Substitutions in a nanobody against an antibiotic biosynthesis monooxygenase

The target is an antibiotic biosynthesis monooxygenase from Acidobacteriota, or possibly one domain of it: MAKMVLGVVARILAKPGRVVVVREGLTALLAPTRREPGCVTYQLMQNAQDPSDFTFYEQWTDAAALDAHSQSAHIAAAFSQLGDHLAAPPAVRRYSYIQP

The starting binder is a nanobody: QVQLVESGGGSVQPGESLRLSCQASGRNFWLYDMAWYRQAPGKQRELVARISFLGSERYGDSAWGRFTISRDNTRNTVYLQMTSLNVEDTAVYYCNGKRPSGPSPSERDNYWGRGTQVTVSS

The two are predicted to dock like this:
Amino acid sequence: MAKMVLGVVARILAKPGRVVVVREGLTALLAPTRREPGCVTYQLMQNAQDPSDFTFYEQWTDAAALDAHSQSAHIAAAFSQLGDHLAAPPAVRRYSYIQP
Amino acid sequence: QVQLVESGGGSVQPGESLRLSCQASGRNFWLYDMAWYRQAPGKQRELVARISFLGSERYGDSAWGRFTISRDNTRNTVYLQMTSLNVEDTAVYYCNGKRPSGPSPSERDNYWGRGTQVTVSS
């Protein structure tokens, strides 16, 4: 049986003057996250017209993998350090892929 | 420091719905993993539902398929939508918040509300 991957889009907005520290903190998540069981895709993008606006594009094999990621030490540490540099709480949305 | 205040409890008949709310105060609510637990008289406190700060949801066996947890980080609020309630759902429902602090959350970063009573009876 084929399992459908879960899609995730997470928007992270840096405060004015905090773009570099936020970008560095978010970039540091890439390698450890990509090593997690069940991580299919984990990409960080910066809005071409607003450098304070970052987006993670993610795919996970199932909800359990995503749950483990959300509770991982590297995620907890990163967002604990980033908390005061963000203009708003992260906006996280989950998606099921639509099959034709 | 985080303070949690539950509301929305009450008495309902079997088959009805209730929505519980948990209002959080304190800095950086969005960094907390949030949960609902419940405790019936003479029973141990049990997990009902949890939602991570990234939105990952988990449900206890008794809640699966009937209850939905959600959070609104702009309003510092966590919700539990309960449907198809039965008499076994009668309990005090507690809001819980755990601070993800580096290598592990400590006991001092684990906050509880005072609870809200849900009673399901004919």

The site spans helices, a loop and a neighbouring strand of the target. In the binder's CDR1, Trp30 lies against target Phe79, Gly83, Leu86, Pro89 and Pro90, while Arg27 forms a salt bridge with target Asp84. CDR2 covers target Asp67, Ser70, Ile75 and Phe79, and CDR3 reaches target Ala76.

Every structure and binding effect here is computed rather than measured. Numbering is sequential along each chain and follows no antibody scheme. Each mutant is built on, and compared with, the best binder so far, called the reference.

What happens with L31I/R50Q/F53V/G102P, which alters all three CDRs? Predicted affinity falls, and the starting design remains the reference. Binder Leu31 and Phe53 originally share target Phe79, with Phe53 also meeting target Ile75, whereas Arg50 and Gly102 only graze the site. Valine may be too short to replace the aromatic ring, but the mutant cannot be placed reliably and no single substitution can be blamed.

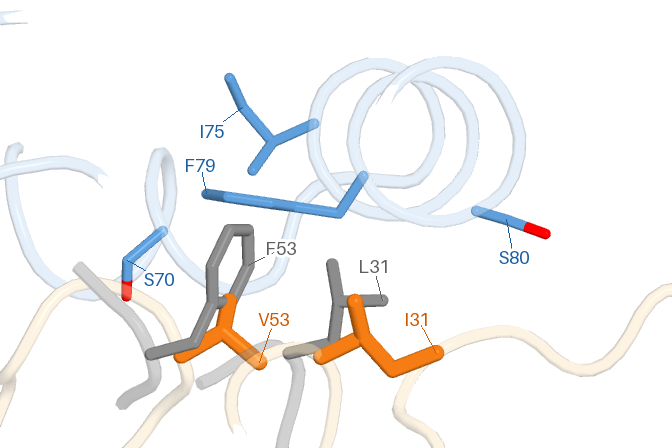
F53V and L31I near target Ile75 and Phe79, with old side chains gray, new ones orange and target residues blue. The close-ups each come from a single predicted structure, whose polar contacts are dashed; the description keeps to bonds found in a majority of the models.

How does G55L/S56T fare in CDR2? Predicted affinity rises, and this mutant becomes the reference. Leu55 reaches target Val92, where glycine has no side chain to offer. Thr56 keeps a hydrogen bond to target Asp67 and, being a methyl group larger than serine, also meets target Leu66. Elsewhere, binder Asp33 gains a hydrogen bond to target Gln71, and binder Arg50 a salt bridge to Asp67. Added nonpolar contact plausibly helps, though the two substitutions share the credit.

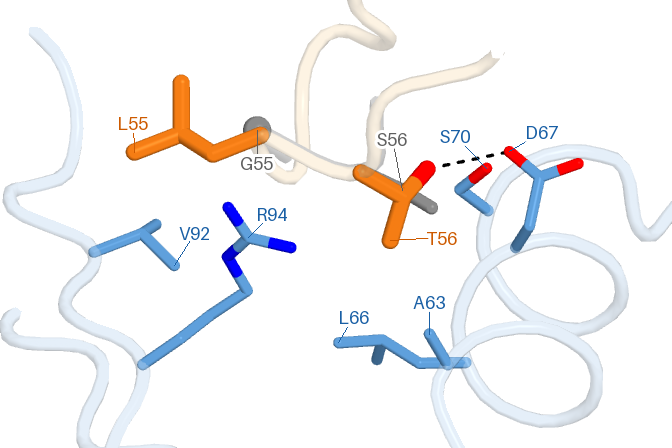
S56T and G55L beside target Leu66, Asp67, Val92 and Arg94.

What does L54V/R58Q do in the same loop? It scores below the reference and is set aside. Val54 retains leucine's contact with target Ser70 and adds Leu66, while Gln58 gives up arginine's faint contact with target Asp67. However, binder Phe53 comes off target Phe79, and binder Trp30 off target Gly83, so the cost may lie in disturbed packing nearby.

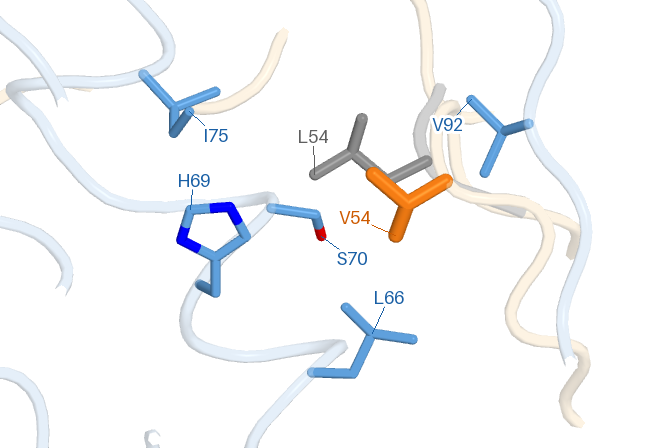
L54V among target Leu66, Ser70 and Ile75.

And if CDR2 receives S52G/R58E instead? Predicted affinity is lower, so the reference stands. Binder Ser52 lightly touches target Ser70 and Gln71, as Arg58 does target Asp67, and neither replacement holds a contact. The links from binder Arg50 to Asp67 and binder Asp33 to Gln71 disappear too. Glycine may loosen the loop, and glutamate may be repelled by Asp67.

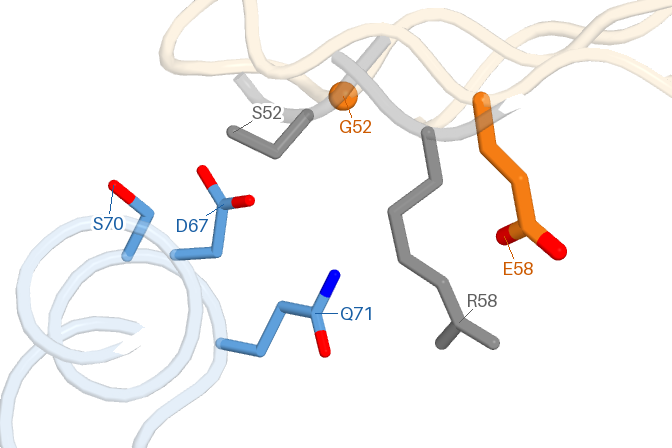
S52G and R58E opposite target Asp67, Ser70 and Gln71.

What should we expect from W30I/D33K/T56E/R99N, spread across the CDRs? Predicted affinity falls sharply, and none of these is kept. The substitutions remove the broad Trp30 ring from the patch around target Phe79 and Pro89, replace the binder's partner for target Gln71, and put an acid where Thr56 bonds to target Asp67. Binder Arg99 has only a marginal contact with target Ser80 to lose. Lost packing and charge repulsion are reasonable suspects, but no dependable model of the complex emerges.

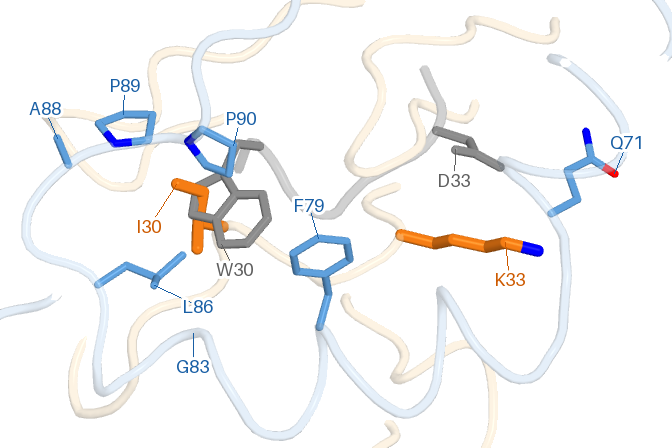
W30I and D33K with target Gln71, Phe79, Leu86 and Pro89.

Where does D33N/P100V/D109E, in CDR1 and CDR3, leave us? It is superior by the score and becomes the reference. Val100 rests on target Ala76 just as proline does, Asn33 loses the hydrogen bond to target Gln71, and binder residue 109 has no lasting contact in either form. These contacts do not explain the gain, although they suggest that the hydrogen bond is dispensable.

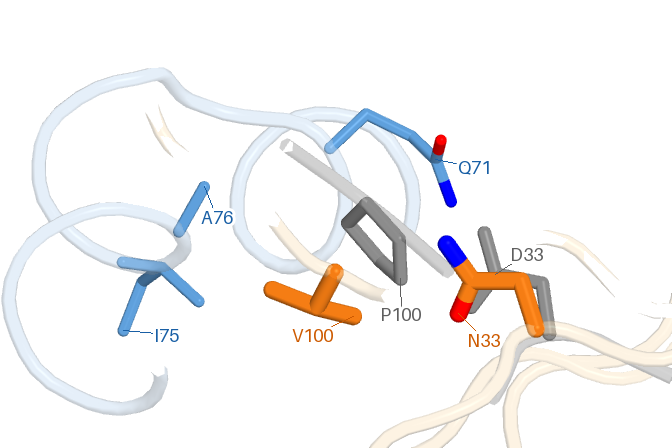
P100V and D33N near target Gln71, Ile75 and Ala76.

How does the site respond to the larger CDR2 side chains of S52Y/T56R? Predicted affinity is far lower, and the mutant is dropped. Tyr52 presses against target Gln71, but Arg56 abandons threonine's contacts with target Leu66 and Asp67 and merely brushes Val92. Binder Arg50 and Arg58 both lose salt bridges to Asp67. The added bulk probably keeps CDR2 from settling against this helix.

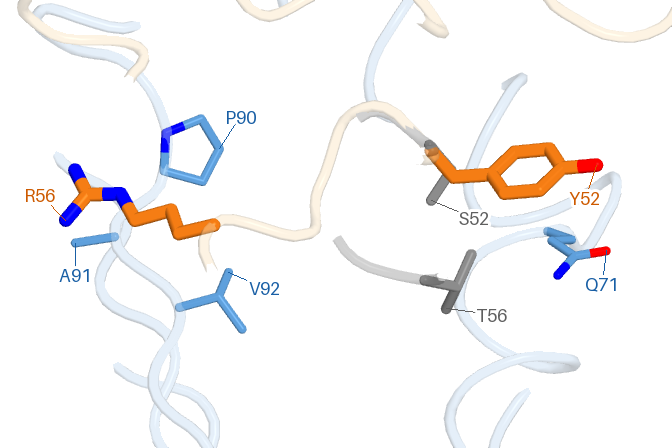
T56R and S52Y near target Gln71 and Val92, with the old binder laid onto the new pose.

What about S52E alone? It is expected to reduce affinity and is not carried forward. Glutamate turns serine's light touch on target Gln71 into packing and a hydrogen bond. Yet binder Arg50 loses its salt bridge to target Asp67, and binder Thr56 leaves target Leu66. A new hydrogen bond can apparently be worth less than the neighbouring contacts it displaces.

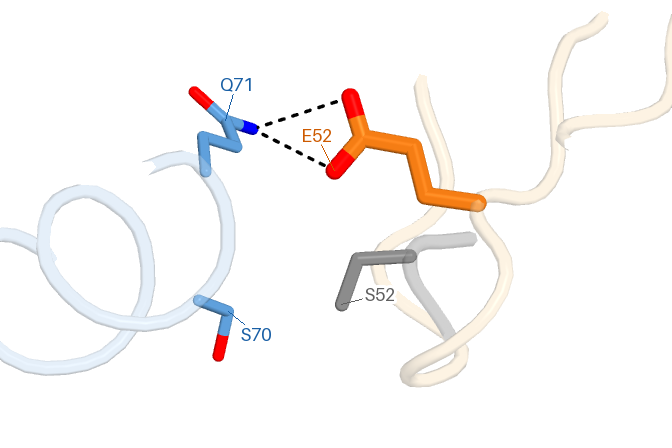
S52E beside target Ser70 and Gln71.

Which way does F53Y/L55V/E57D/G102D, in CDR2 and CDR3, move the prediction? The mutant is inferior by the score, leaving the reference in place. Tyr53 keeps target Phe79 and hydrogen-bonds to the backbone of Ala76, but no longer covers Ile75. The shorter Val55 loses target Val92, and neither new aspartate makes a firm contact. Binder Arg50 also loses its salt bridge and Thr56 its packing. Together these losses seem to outweigh the gains, which include a hydrogen bond from binder Arg99 to target Ser80.

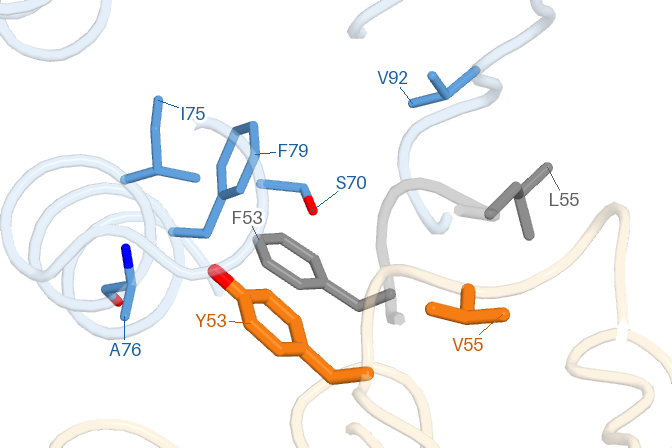
F53Y and L55V with target Ile75, Ala76, Phe79 and Val92.

What if that tyrosine comes with a different neighbour, in F53Y/L54K? This mutant scores far below the reference and is discarded. In the reference, Phe53 covers target Ile75 and Phe79, and Leu54 lies against target Ser70. The mutant's placement is too uncertain to give contacts. Burying lysine's charge could be costly, but we cannot separate that from the effect of tyrosine.

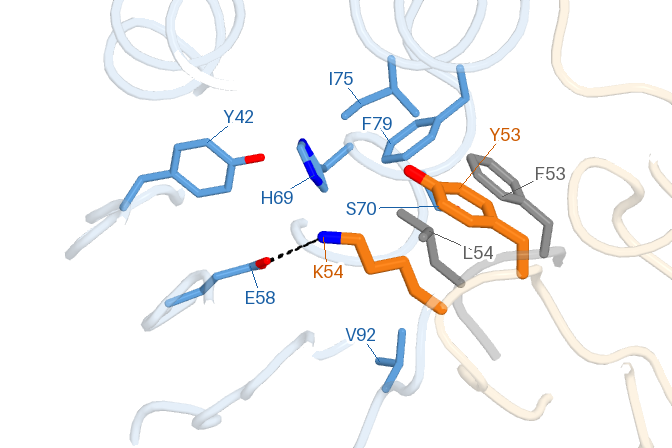
L54K and F53Y among target His69, Ser70, Ile75 and Phe79.

How does L54H do by itself? Predicted affinity falls steeply, so leucine stays. Again no trustworthy bound arrangement appears, but here a single substitution is responsible. Taken with the valine and lysine mutants, this suggests that the space beside target Ser70 prefers a nonpolar side chain with leucine's length and shape.

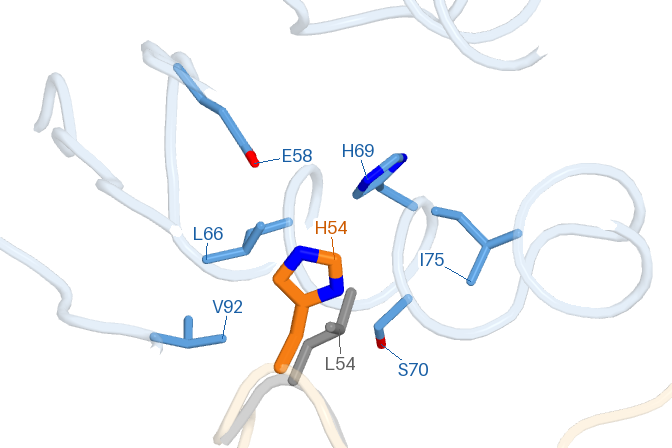
L54H among target Leu66, His69, Ser70 and Ile75.

What comes of T56L, two residues along? Predicted affinity is lower, and threonine is retained. Leucine contacts target Leu66, Ser70 and Arg94 but has no hydroxyl to bond with Asp67, and the binder's framework residue Asn73 loses target Pro89. Nonpolar packing seems a poor exchange for that hydrogen bond, which also fits the glutamate and arginine mutants at this position.

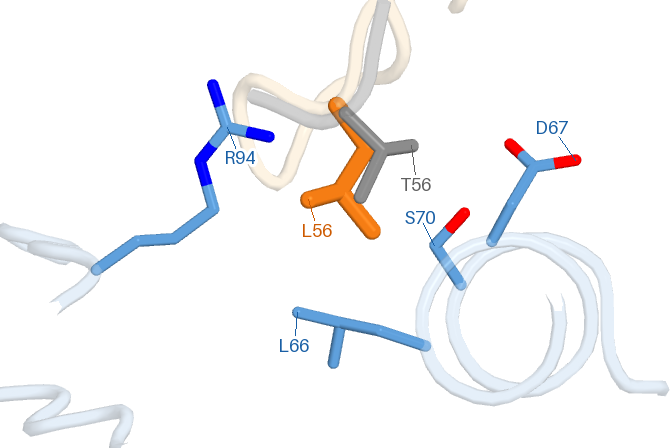
T56L beside target Leu66, Asp67, Ser70 and Arg94.

Does it matter if R99K swaps one positive side chain for another in CDR3? Predicted affinity is higher, and we have a new reference. Neither residue holds a steady contact with the target, and the only contact lost is that of binder Asn73 with target Pro89. The interface offers no clear reason for the improvement.

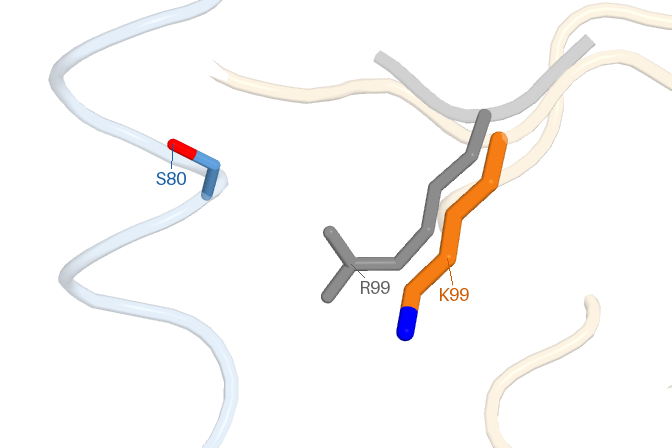
R99K near target Ser80.

How does L55N/K98V/K99R/G102P compare, with one substitution in CDR2 and the rest in CDR3? It scores below the reference and is not adopted. Binder residue 55 only skims target Val92 and Arg94 here, whether leucine or asparagine. Binder residues 98 and 99 stay out of contact, and Pro102 loses glycine's slight touch on target Ser80. Undoing R99K may contribute, but the contacts settle little.

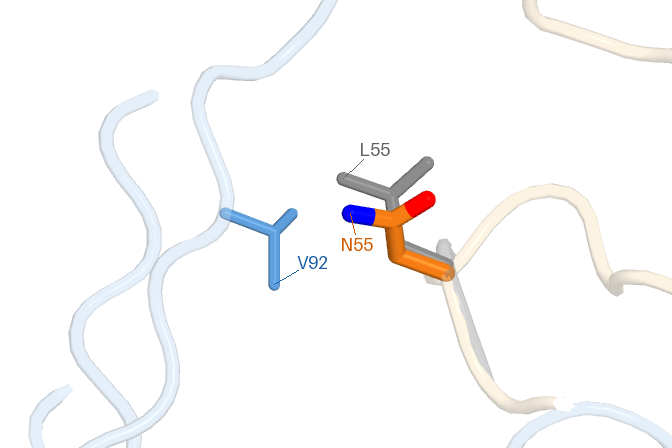
L55N beside target Val92.

What does one added methyl group do in CDR3, with G102A? Predicted affinity is about unchanged, and the reference keeps glycine. Alanine trades a glancing contact with target Ser80 for packing against target Ala77. The methyl appears to fit without bringing a clear benefit of its own.

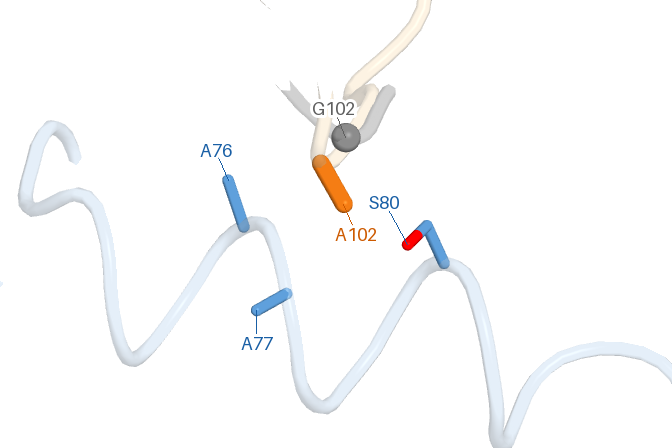
G102A near target Ala76, Ala77 and Ser80.

And how does that alanine fare within R58K/K98V/G102A/P103L, spanning CDR2 and CDR3? The combination is expected to enhance affinity and becomes the reference. Ala102 again sits against target Ala77, while Lys58 gives up the salt bridge that arginine makes with target Asp67. Binder residues 98 and 103 make no stable contact before or after. Since G102A alone is neutral, the gain presumably involves the other substitutions, in a way the contacts do not reveal.

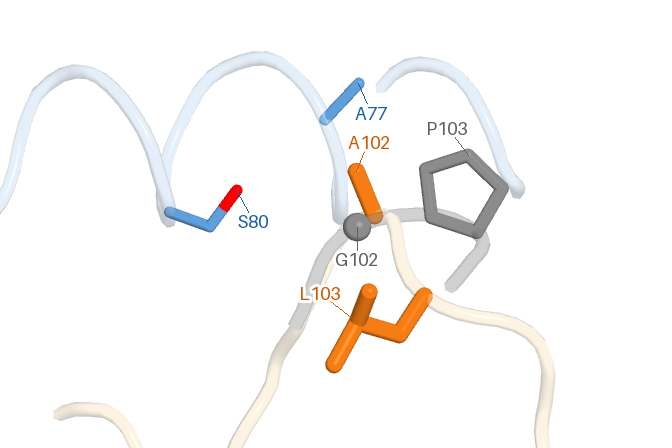
G102A and P103L near target Ala77 and Ser80.

This mutant is the best design overall, carrying D33N/G55L/S56T/R58K/K98V/R99K/P100V/G102A/P103L/D109E. Its predicted affinity is far higher than that of the starting nanobody, and its interface is modelled with confidence.

Its sequence is: QVQLVESGGGSVQPGESLRLSCQASGRNFWLYNMAWYRQAPGKQRELVARISFLLTEKYGDSAWGRFTISRDNTRNTVYLQMTSLNVEDTAVYYCNGVKVSALSPSERENYWGRGTQVTVSS

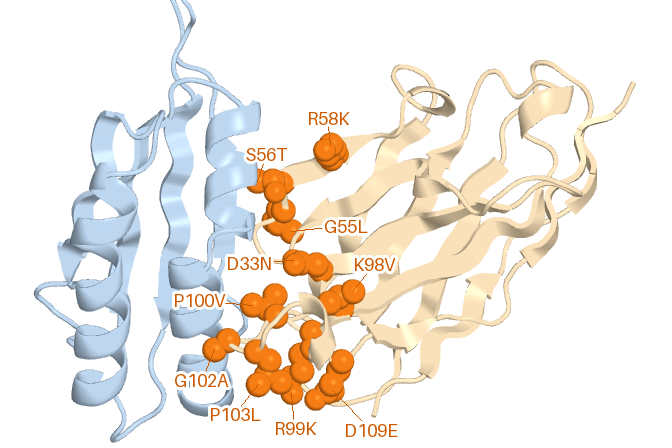
The final complex, with the target pale blue, the binder pale orange and side chains that differ from the start as orange spheres.

So what does this target want from a binder? The predictions favor a hydrophobic cover over target Phe79 and its surroundings, supplied by binder Trp30, Leu31 and Phe53, with Arg27 pairing with target Asp84 alongside. In CDR2 they favor a small serine at 52, leucine at 54 against target Ser70 and Ile75, and leucine at 55 against target Val92. Threonine at 56 offers both packing on target Leu66 and a hydroxyl for Asp67. Binder Arg50 and Glu57 add salt bridges to target Asp67 and Arg94, respectively. In CDR3, the small nonpolar Val100 and Ala102 meet target Ala76 and Ala77, and lysine is preferred to arginine at 99 despite making no steady contact.

The predictions argue against polar or charged residues at binder position 54, bulky or acidic ones at 52, and removing the hydroxyl at 56. Mutants that replace Trp30 or Phe53 also have lower predicted affinity, though always with other substitutions present. So does every mutant seen to break the bridge from binder Arg50 to target Asp67, even when it gains a new hydrogen bond elsewhere.